User: The target is bacterial NADH dehydrogenase subunit E.

Target sequence: MVELCVCIGSSCHIKGSFGVIQAFKQHIEEKSLQDKINFKSSFCMKQCSNAGVAVSVDNVIHQVSPDKAGEFFTAQVMPKV

Starting nanobody, numbered sequentially along the chain: EVQLVESGGRLVRTGGSLRLSCAASGRTDSILIMGWFRQAPGKEREVVAAIIWRSGSTWHADFVKGRFTISRDNAKNTVYLQMNSLKPEDTAVYYCAAVAFTRRGNLNIYWGQGTQVTVSS

Predicted complex (target, then binder):
Amino acid sequence: MVELCVCIGSSCHIKGSFGVIQAFKQHIEEKSLQDKINFKSSFCMKQCSNAGVAVSVDNVIHQVSPDKAGEFFTAQVMPKV
Amino acid sequence: EVQLVESGGRLVRTGGSLRLSCAASGRTDSILIMGWFRQAPGKEREVVAAIIWRSGSTWHADFVKGRFTISRDNAKNTVYLQMNSLKPEDTAVYYCAAVAFTRRGNLNIYWGQGTQVTVSS
Repeated sequence: MVELCVCIGSSCHIKGSFGVIQAFKQHIEEKSLQDKINFKSSFCMKQCSNAGVAVSVDNVIHQVSPDKAGEFFTAQVMPKV
Repeated sequence: EVQLVESGGRLVRTGGSLRLSCAASGRTDSILIMGWFRQAPGKEREVVAAIIWRSGSTWHADFVKGRFTISRDNAKNTVYLQMNSLKPEDTAVYYCAAVAFTRRGNLNIYWGQGTQVTVSS
């Protein structure tokens, strides 16, 4: 089961966490991955980078732009499903 | 379970203003984020604005910055979207959405039914 976690702390919120969450939830539902992905949030991933929203996939942290959340899901999440 | 009810969508003229409301009920203790998406005909649903429920920290998409303002009333479990300087390209169904934990601790996103905003030339 893949652990997918999106940061929702204030720093990531101002970078668009809500849009990232929506995009990921949409992909999970469209591809029927509810039983394969544990979709979670965290208030702090100790990543204060300005590059994007902090996202963890099986405890590996990435920076994700809301505009590229779908591309990220396909490239980094789908191979592990 | 979280239930969301939007209101306030209607027809307005270019340059006009409109305020949308969204009331949350049910397991509102579990809400982390509330906000607004919109979907125009033939287009993907896109995030407009969001607010972290506990802190009140807000976020607005660049395409609405300076024109739309999200706000909340914690006592009523309600979020608002004040929409000013409306343009025809703002025409869409506006959906209220909430990110909350399920009883099993997973994230879910809950949606309202949507409210139509139409901006005429």

Model: All structures and binding effects discussed here are computed by a model, not measured.

User: How does a binder mutant with Leu32Ser, Gly35Met, Val99Ser and Asn108Trp fare?

Model: It scores below the starting design, which remains the incumbent, the best design so far. Across CDR1 and CDR3, two hydrophobic side chains become small and polar while two other positions gain bulk. The model cannot place either design reliably, so contacts cannot explain the difference.

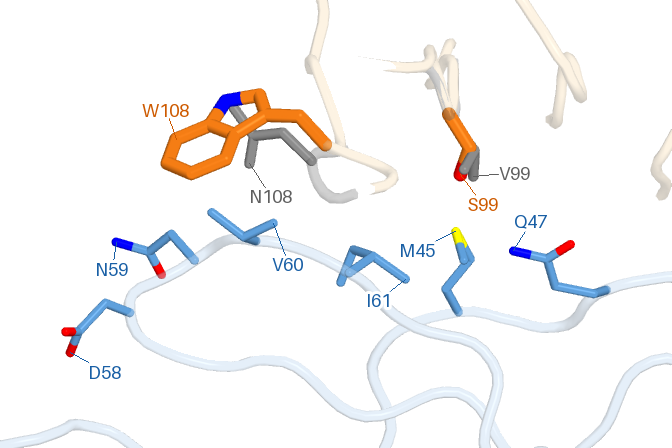
Binder substitutions Asn108Trp and Val99Ser, with the old binder overlaid on the new pose, old side chains gray, new ones orange, and target residues including Met45, Gln47 and Asp58 blue. Throughout, dashed lines are the polar contacts of just the one model drawn; the text goes by what most predictions agree on, which may be fewer bonds.

User: What about Ile51Ser in CDR2?

Model: Predicted binding is essentially unchanged, and the substitution is not kept. The isoleucine's contacts are unknown, and the smaller serine has no consistent partner on the target.

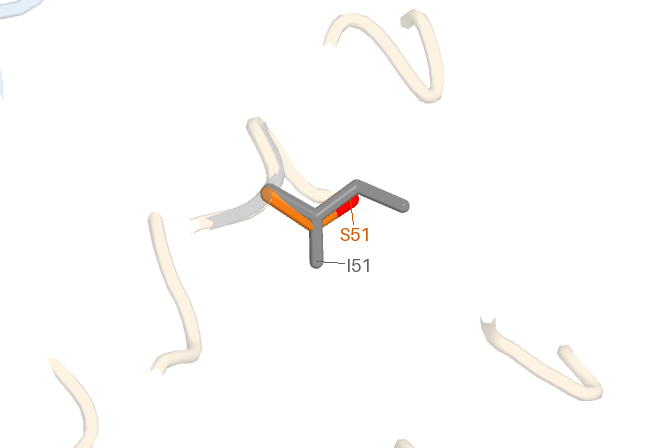
Ile51Ser, with the old binder overlaid on the new pose and no target residue near enough to draw.

User: And Leu107Trp with Asn108Glu?

Model: The pair is a predicted loss. It puts a large ring and a negative charge side by side in CDR3, but the binding geometry is uncertain both before and after, leaving the cause open.

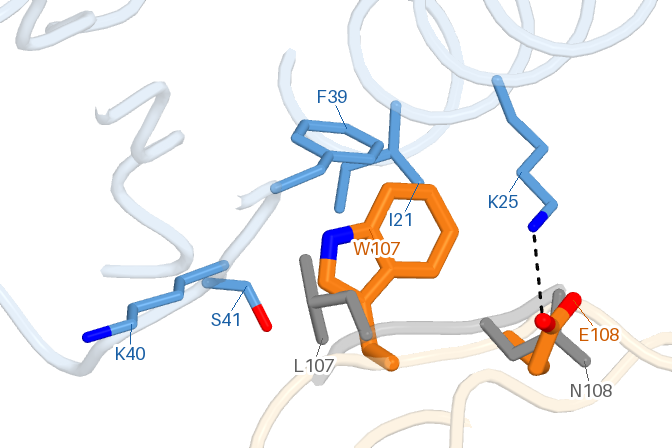
Leu107Trp and Asn108Glu, with target Ile21, Lys25, Phe39, Lys40 and Ser41.

User: What does Ser55Pro do?

Model: It scores about level with the starting design, which stays the incumbent. Proline restricts the backbone, but at this CDR2 position it makes no lasting contact with the target.

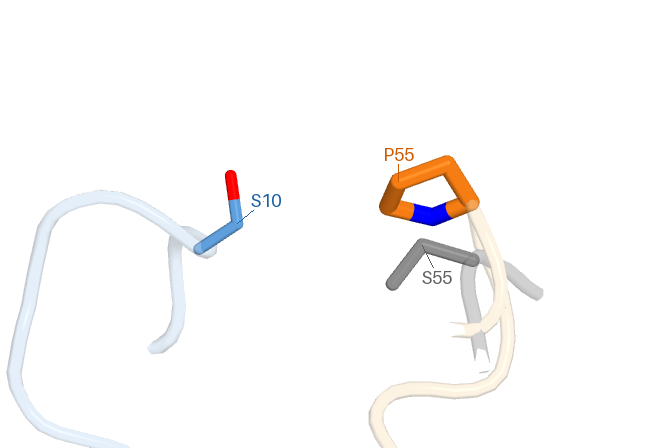
Ser55Pro, with target Ser10.

User: How about Ile52Leu?

Model: This is a predicted gain, and the mutant becomes the incumbent. Where the starting design has no dependable placement, Leu52 in CDR2 now rests against target Ser10 and His13, with a backbone hydrogen bond to His13. The two side chains are the same size, so moving the branch away from the backbone plausibly gives a shape that suits this patch.

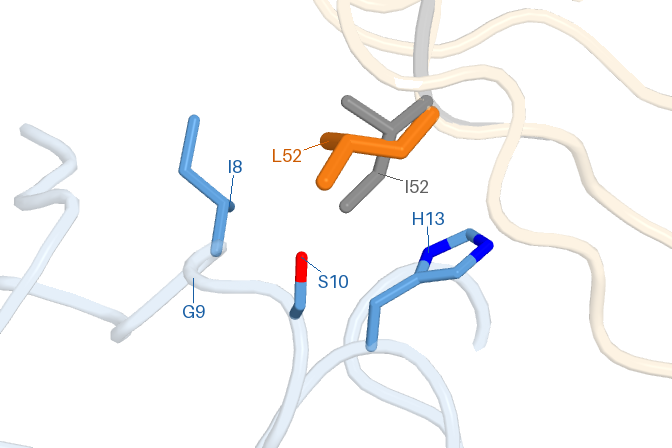
Ile52Leu, with target Ile8, Gly9, Ser10 and His13.

User: What happens with Met34Val, Thr58Ile, Val99Leu and Gly105Arg together?

Model: The modelled interaction gets stronger, and all four are carried forward. Their partners stay the same: binder position 34 grazes target Phe18, 58 grazes His13 and Ile14, 99 sits against Phe18 and Ile21, and 105 has no regular contact.

Elsewhere, binder Trp59 gains packing against target Lys15 and Pro66, and binder Ala97 against Phe18. Binder Leu32 and Val47 lose their packing with target Ile8 and Phe18, respectively, and Leu52 loses its hydrogen bond. The larger Leu99 may fill its hydrophobic site better, but no single substitution can take the credit.

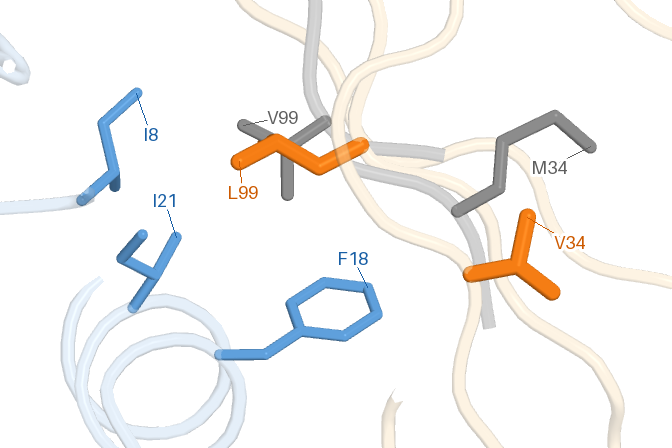
Val99Leu and Met34Val, with target Ile8, Phe18 and Ile21.

User: What is the effect of Gly35His?

Model: It is predicted to diminish binding sharply. Gly35 in CDR1 lies just within reach of target Phe18, and with histidine there the model no longer settles on a binding geometry. Having no side chain, glycine probably leaves room that the target's ring needs.

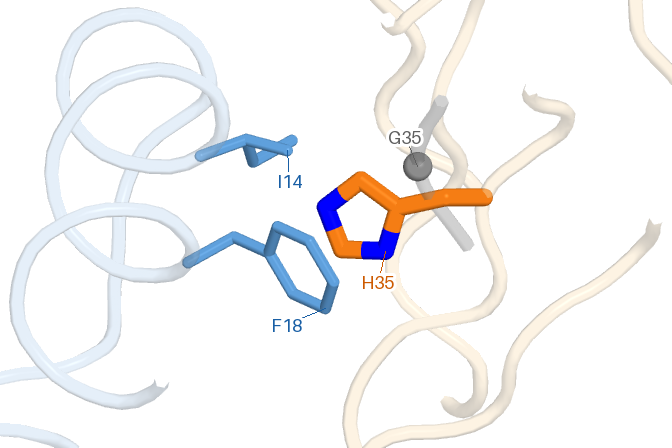
Gly35His, with target Ile14 and Phe18.

User: And Gly35Ile, Ala98Gly, Leu99Asp and Leu107Lys?

Model: This mutant scores far below the incumbent and cannot be placed reliably. In the incumbent, Gly35 and Ala98 brush target Phe18, Leu99 lies against Phe18 and Ile21, and Leu107 skims Ile8, Lys25 and Ser41. Crowding at 35 and a charge at hydrophobic position 99 are both plausible costs, though the four effects cannot be separated.

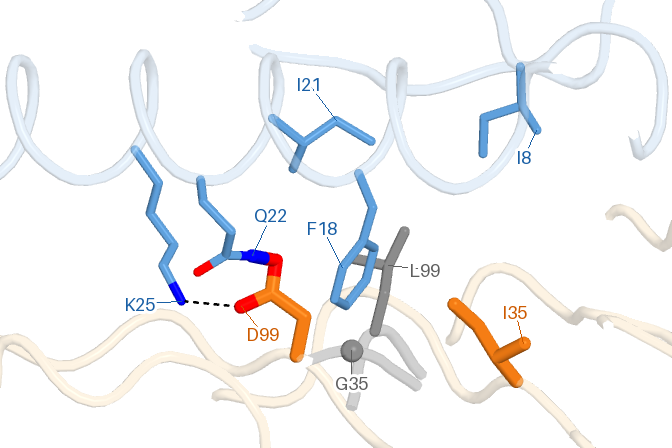
Leu99Asp and Gly35Ile, with target Ile8, Phe18, Ile21, Gln22 and Lys25.

User: What about the reversions Val34Met, Leu52Ile, Ile58Thr and Leu99Val?

Model: The modelled interaction gets weaker. Binder position 52 moves from target Ser10 and His13 to Gly9, positions 34 and 58 lose their light contacts, and Val99 still meets target Phe18 and Ile21. Binder Trp59 also lets go of target Pro66. New contacts do form, from binder Leu32 and Ile33 to target Ile8, plus a hydrogen bond between the backbones of binder Leu107 and target Phe39, but they apparently do not compensate.

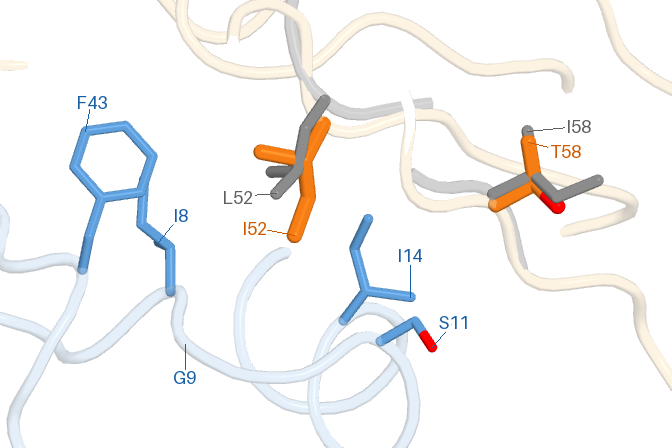
Leu52Ile and Ile58Thr, with the old binder overlaid on the new pose beside target Ile8, Gly9, Ser11, Ile14 and Phe43.

User: How does Leu99Phe compare?

Model: By the model, it is much less likely to bind. Leucine fits against target Phe18 and Ile21, whereas phenylalanine leaves the complex without a trustworthy arrangement. Both are hydrophobic, which suggests that the rigid ring is too big or the wrong shape for the space.

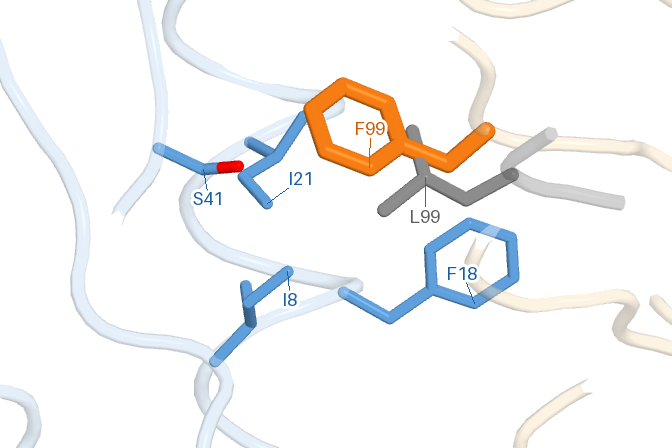
Leu99Phe, with target Ile8, Phe18, Ile21 and Ser41.

User: And Ile109Leu, also in CDR3?

Model: That is a predicted loss. Either side chain lies along the target helix at Phe18, Gln22 and Lys25, so the contacts do not explain it. Isoleucine's branching may simply match that surface better.

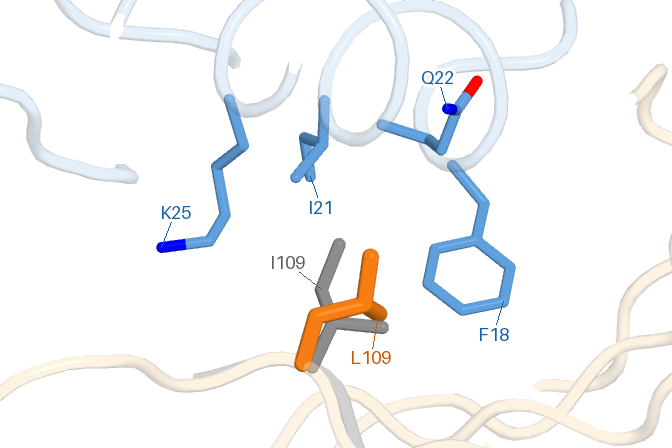
Ile109Leu, with target Phe18, Ile21, Gln22 and Lys25.

User: What do Val34Gln and Gly35Phe do?

Model: They bring a large predicted loss. Both original residues lightly touch target Phe18, and the mutant has no well-defined placement. Gln34 may contribute, but the result fits the other mutants that enlarge position 35 and probably crowd this spot.

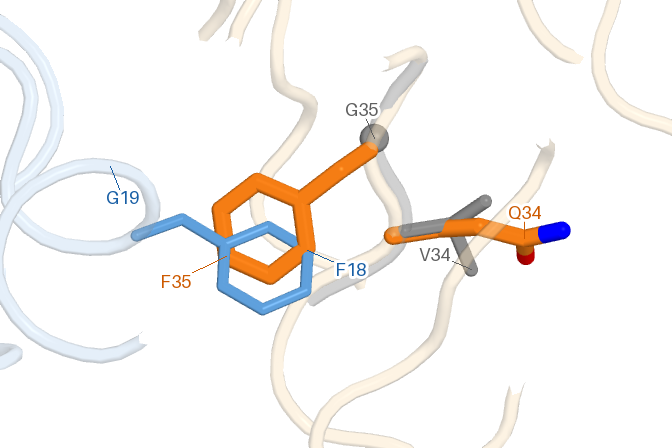
Gly35Phe and Val34Gln, with the mutant overlaid on the earlier design's pose beside target Phe18 and Gly19.

User: What about Leu32Tyr in CDR1?

Model: It is predicted to boost binding and joins the incumbent. Leucine only skims target Ile8 and Phe43, while tyrosine presses against both and forms a hydrogen bond to the Ile8 backbone. Binder Val47 also picks up target Pro66. A ring tipped with a hydroxyl seems well suited to a hydrophobic patch with an accessible backbone group.

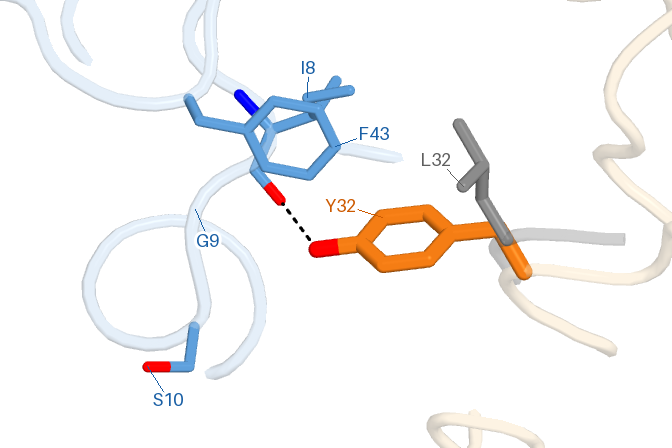
Leu32Tyr, with target Ile8, Gly9, Ser10 and Phe43.

User: How do Ser57Thr and Leu99Pro fare?

Model: The modelled interaction gets much weaker, and the binder's placement becomes uncertain. In the incumbent, Ser57 has a backbone hydrogen bond to target His13, and Leu99 meets target Phe18 and Ile21. Proline could shorten that hydrophobic reach and distort CDR3, though its effect is not isolated from the threonine's.

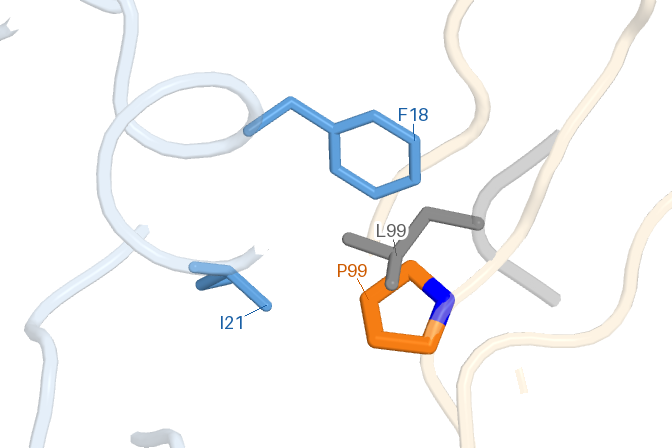
Leu99Pro, with target Phe18 and Ile21.

User: And Leu99Val with Phe101Leu?

Model: The pair scores far below the incumbent. Binder Val99 keeps target Phe18 but no longer reaches Ile21, while Leu101 keeps target Phe43 and adds Ile8. Binder Leu107 gains target Ile21, and binder Val47 loses Pro66. Shrinking two CDR3 side chains may loosen the fit despite the new contacts, and either could be responsible.

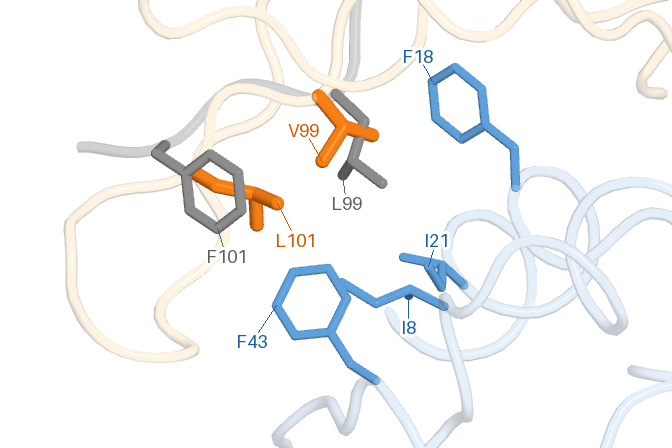
Leu99Val and Phe101Leu, with target Ile8, Phe18, Ile21 and Phe43.

User: What happens with Ser57Leu and Ile58Glu?

Model: This mutant is more likely to bind, by the model, and becomes the incumbent. Binder Leu57 retains the backbone hydrogen bond to target His13 and adds packing against His13 and Ile14. Glu58 only brushes those two residues, as isoleucine does. The added nonpolar contact at 57 is the likelier explanation, but neither substitution appears alone.

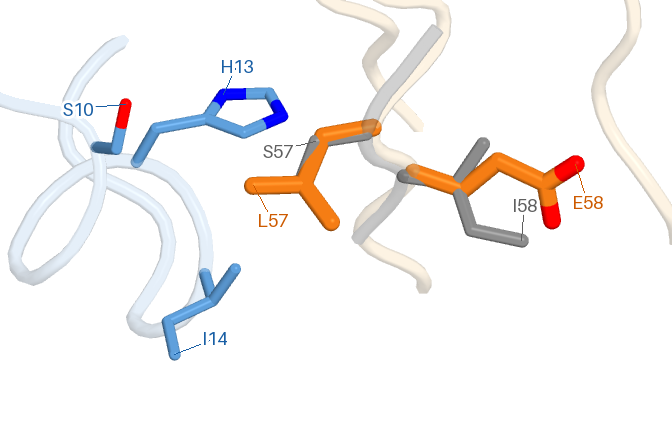
Ser57Leu and Ile58Glu, with target Ser10, His13 and Ile14.

User: What does Tyr32Leu do in this background?

Model: It is predicted to diminish binding greatly. Leucine still meets target Phe43 but gives up both the packing and the hydrogen bond with Ile8. Binder Val47 and Leu107 also lose target Pro66 and Ile8, respectively. Single substitutions in both directions now favor tyrosine, which may help seat the wider interface.

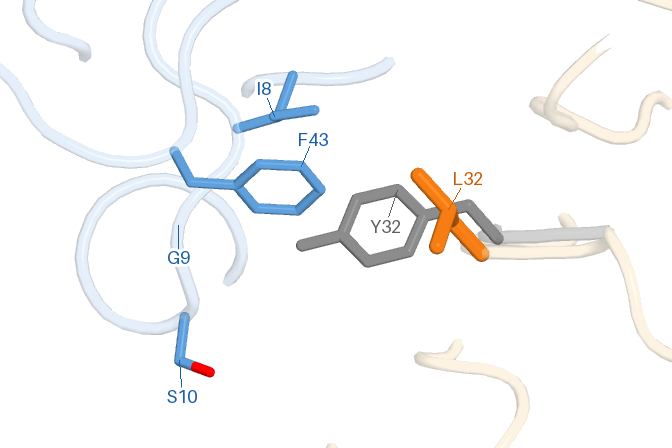
Tyr32Leu, with target Ile8, Gly9, Ser10 and Phe43.

User: And Tyr32Leu combined with Leu57Thr, Phe101Leu and Arg103Ala?

Model: The result is a large predicted loss. Binder Leu32 lacks the hydrogen bond and merely grazes target Ile8 and Phe43. Thr57 keeps its contacts with target His13 but loses Ile14, and Leu101 comes away from target Phe43. Position 103 has no stable partner either way. Binder Val47 loses target Pro66, and binder Leu107 trades Ile8 for Ser41. Since Tyr32Leu alone is very costly, the others' share is unclear.

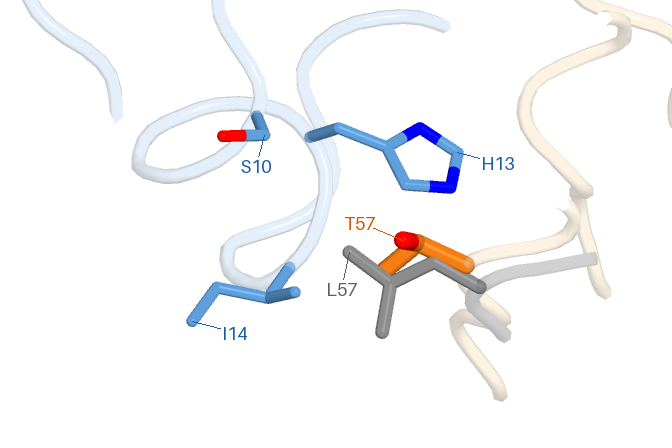
Leu57Thr, with target Ser10, His13 and Ile14.

User: How about Ile109Thr?

Model: It scores below the incumbent. Threonine stays against target Phe18 and forms a hydrogen bond to Lys25, but loses isoleucine's packing with Gln22 and Lys25. Binder Leu99 and Leu107 also lose target Ile21 and Ile8, respectively. The polar bond seems a poor exchange for a well-shaped hydrophobic contact along the helix.

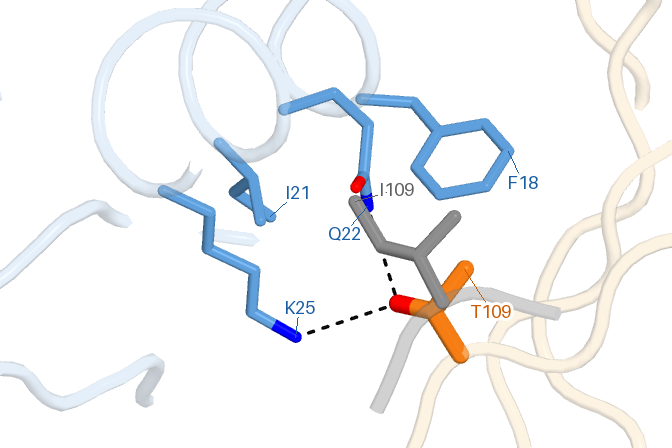
Ile109Thr, with target Phe18, Ile21, Gln22 and Lys25.

User: Which design comes out best overall?

Model: It is the incumbent carrying Leu32Tyr, Met34Val, Ile52Leu, Ser57Leu, Thr58Glu, Val99Leu and Gly105Arg relative to the start. It scores far above the starting design, and its interface is predicted with confidence.

Final sequence: EVQLVESGGRLVRTGGSLRLSCAASGRTDSIYIVGWFRQAPGKEREVVAAILWRSGLEWHADFVKGRFTISRDNAKNTVYLQMNSLKPEDTAVYYCAALAFTRRRNLNIYWGQGTQVTVSS

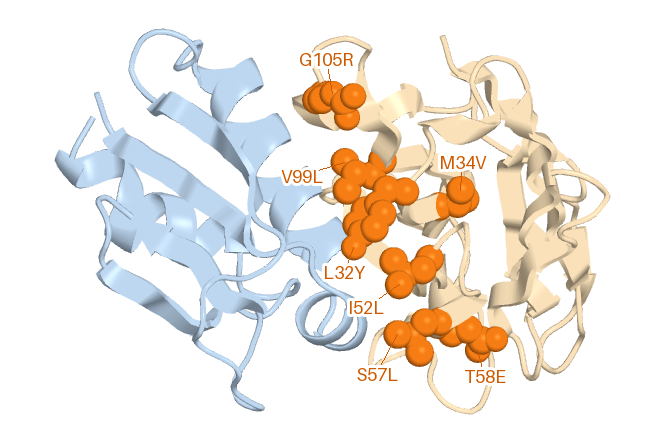
The whole final complex, with the target pale blue, the binder pale orange, and side chains that differ from the start as orange spheres.

User: What does this target want from a binder?

Model: The predictions favor a closely fitted hydrophobic surface around target Phe18, supplied by binder Ile33, Phe37, Ala50, Ala97, Leu99 and Ile109. Leucine is preferred at 99, where it also reaches target Ile21, and isoleucine at 109, along target Gln22 and Lys25.

At target Ile8 and Phe43, they favor binder Tyr32, which offers both a ring and a hydrogen bond, accompanied by Phe101 and Leu107. Around target His13, they favor leucine at binder position 52 and probably at 57, with Trp59 covering target Ile14 through Gly16 and Pro66. The framework takes part too, with binder Val47 against target Gly19 and Pro66, and binder Phe37 and Trp111 against Gln22. Evidence for the individual substitutions at 34, 58 and 105 is thin, since they come in groups and make little or no contact.

The predictions argue against adding bulk at binder Gly35, returning Tyr32 to leucine, or replacing Ile109 with leucine or threonine. They also disfavor phenylalanine at 99, as well as the combinations that put a smaller, charged or proline residue there. Hydrophobicity alone does not seem to be enough, because even swapping leucine and isoleucine changes predicted binding.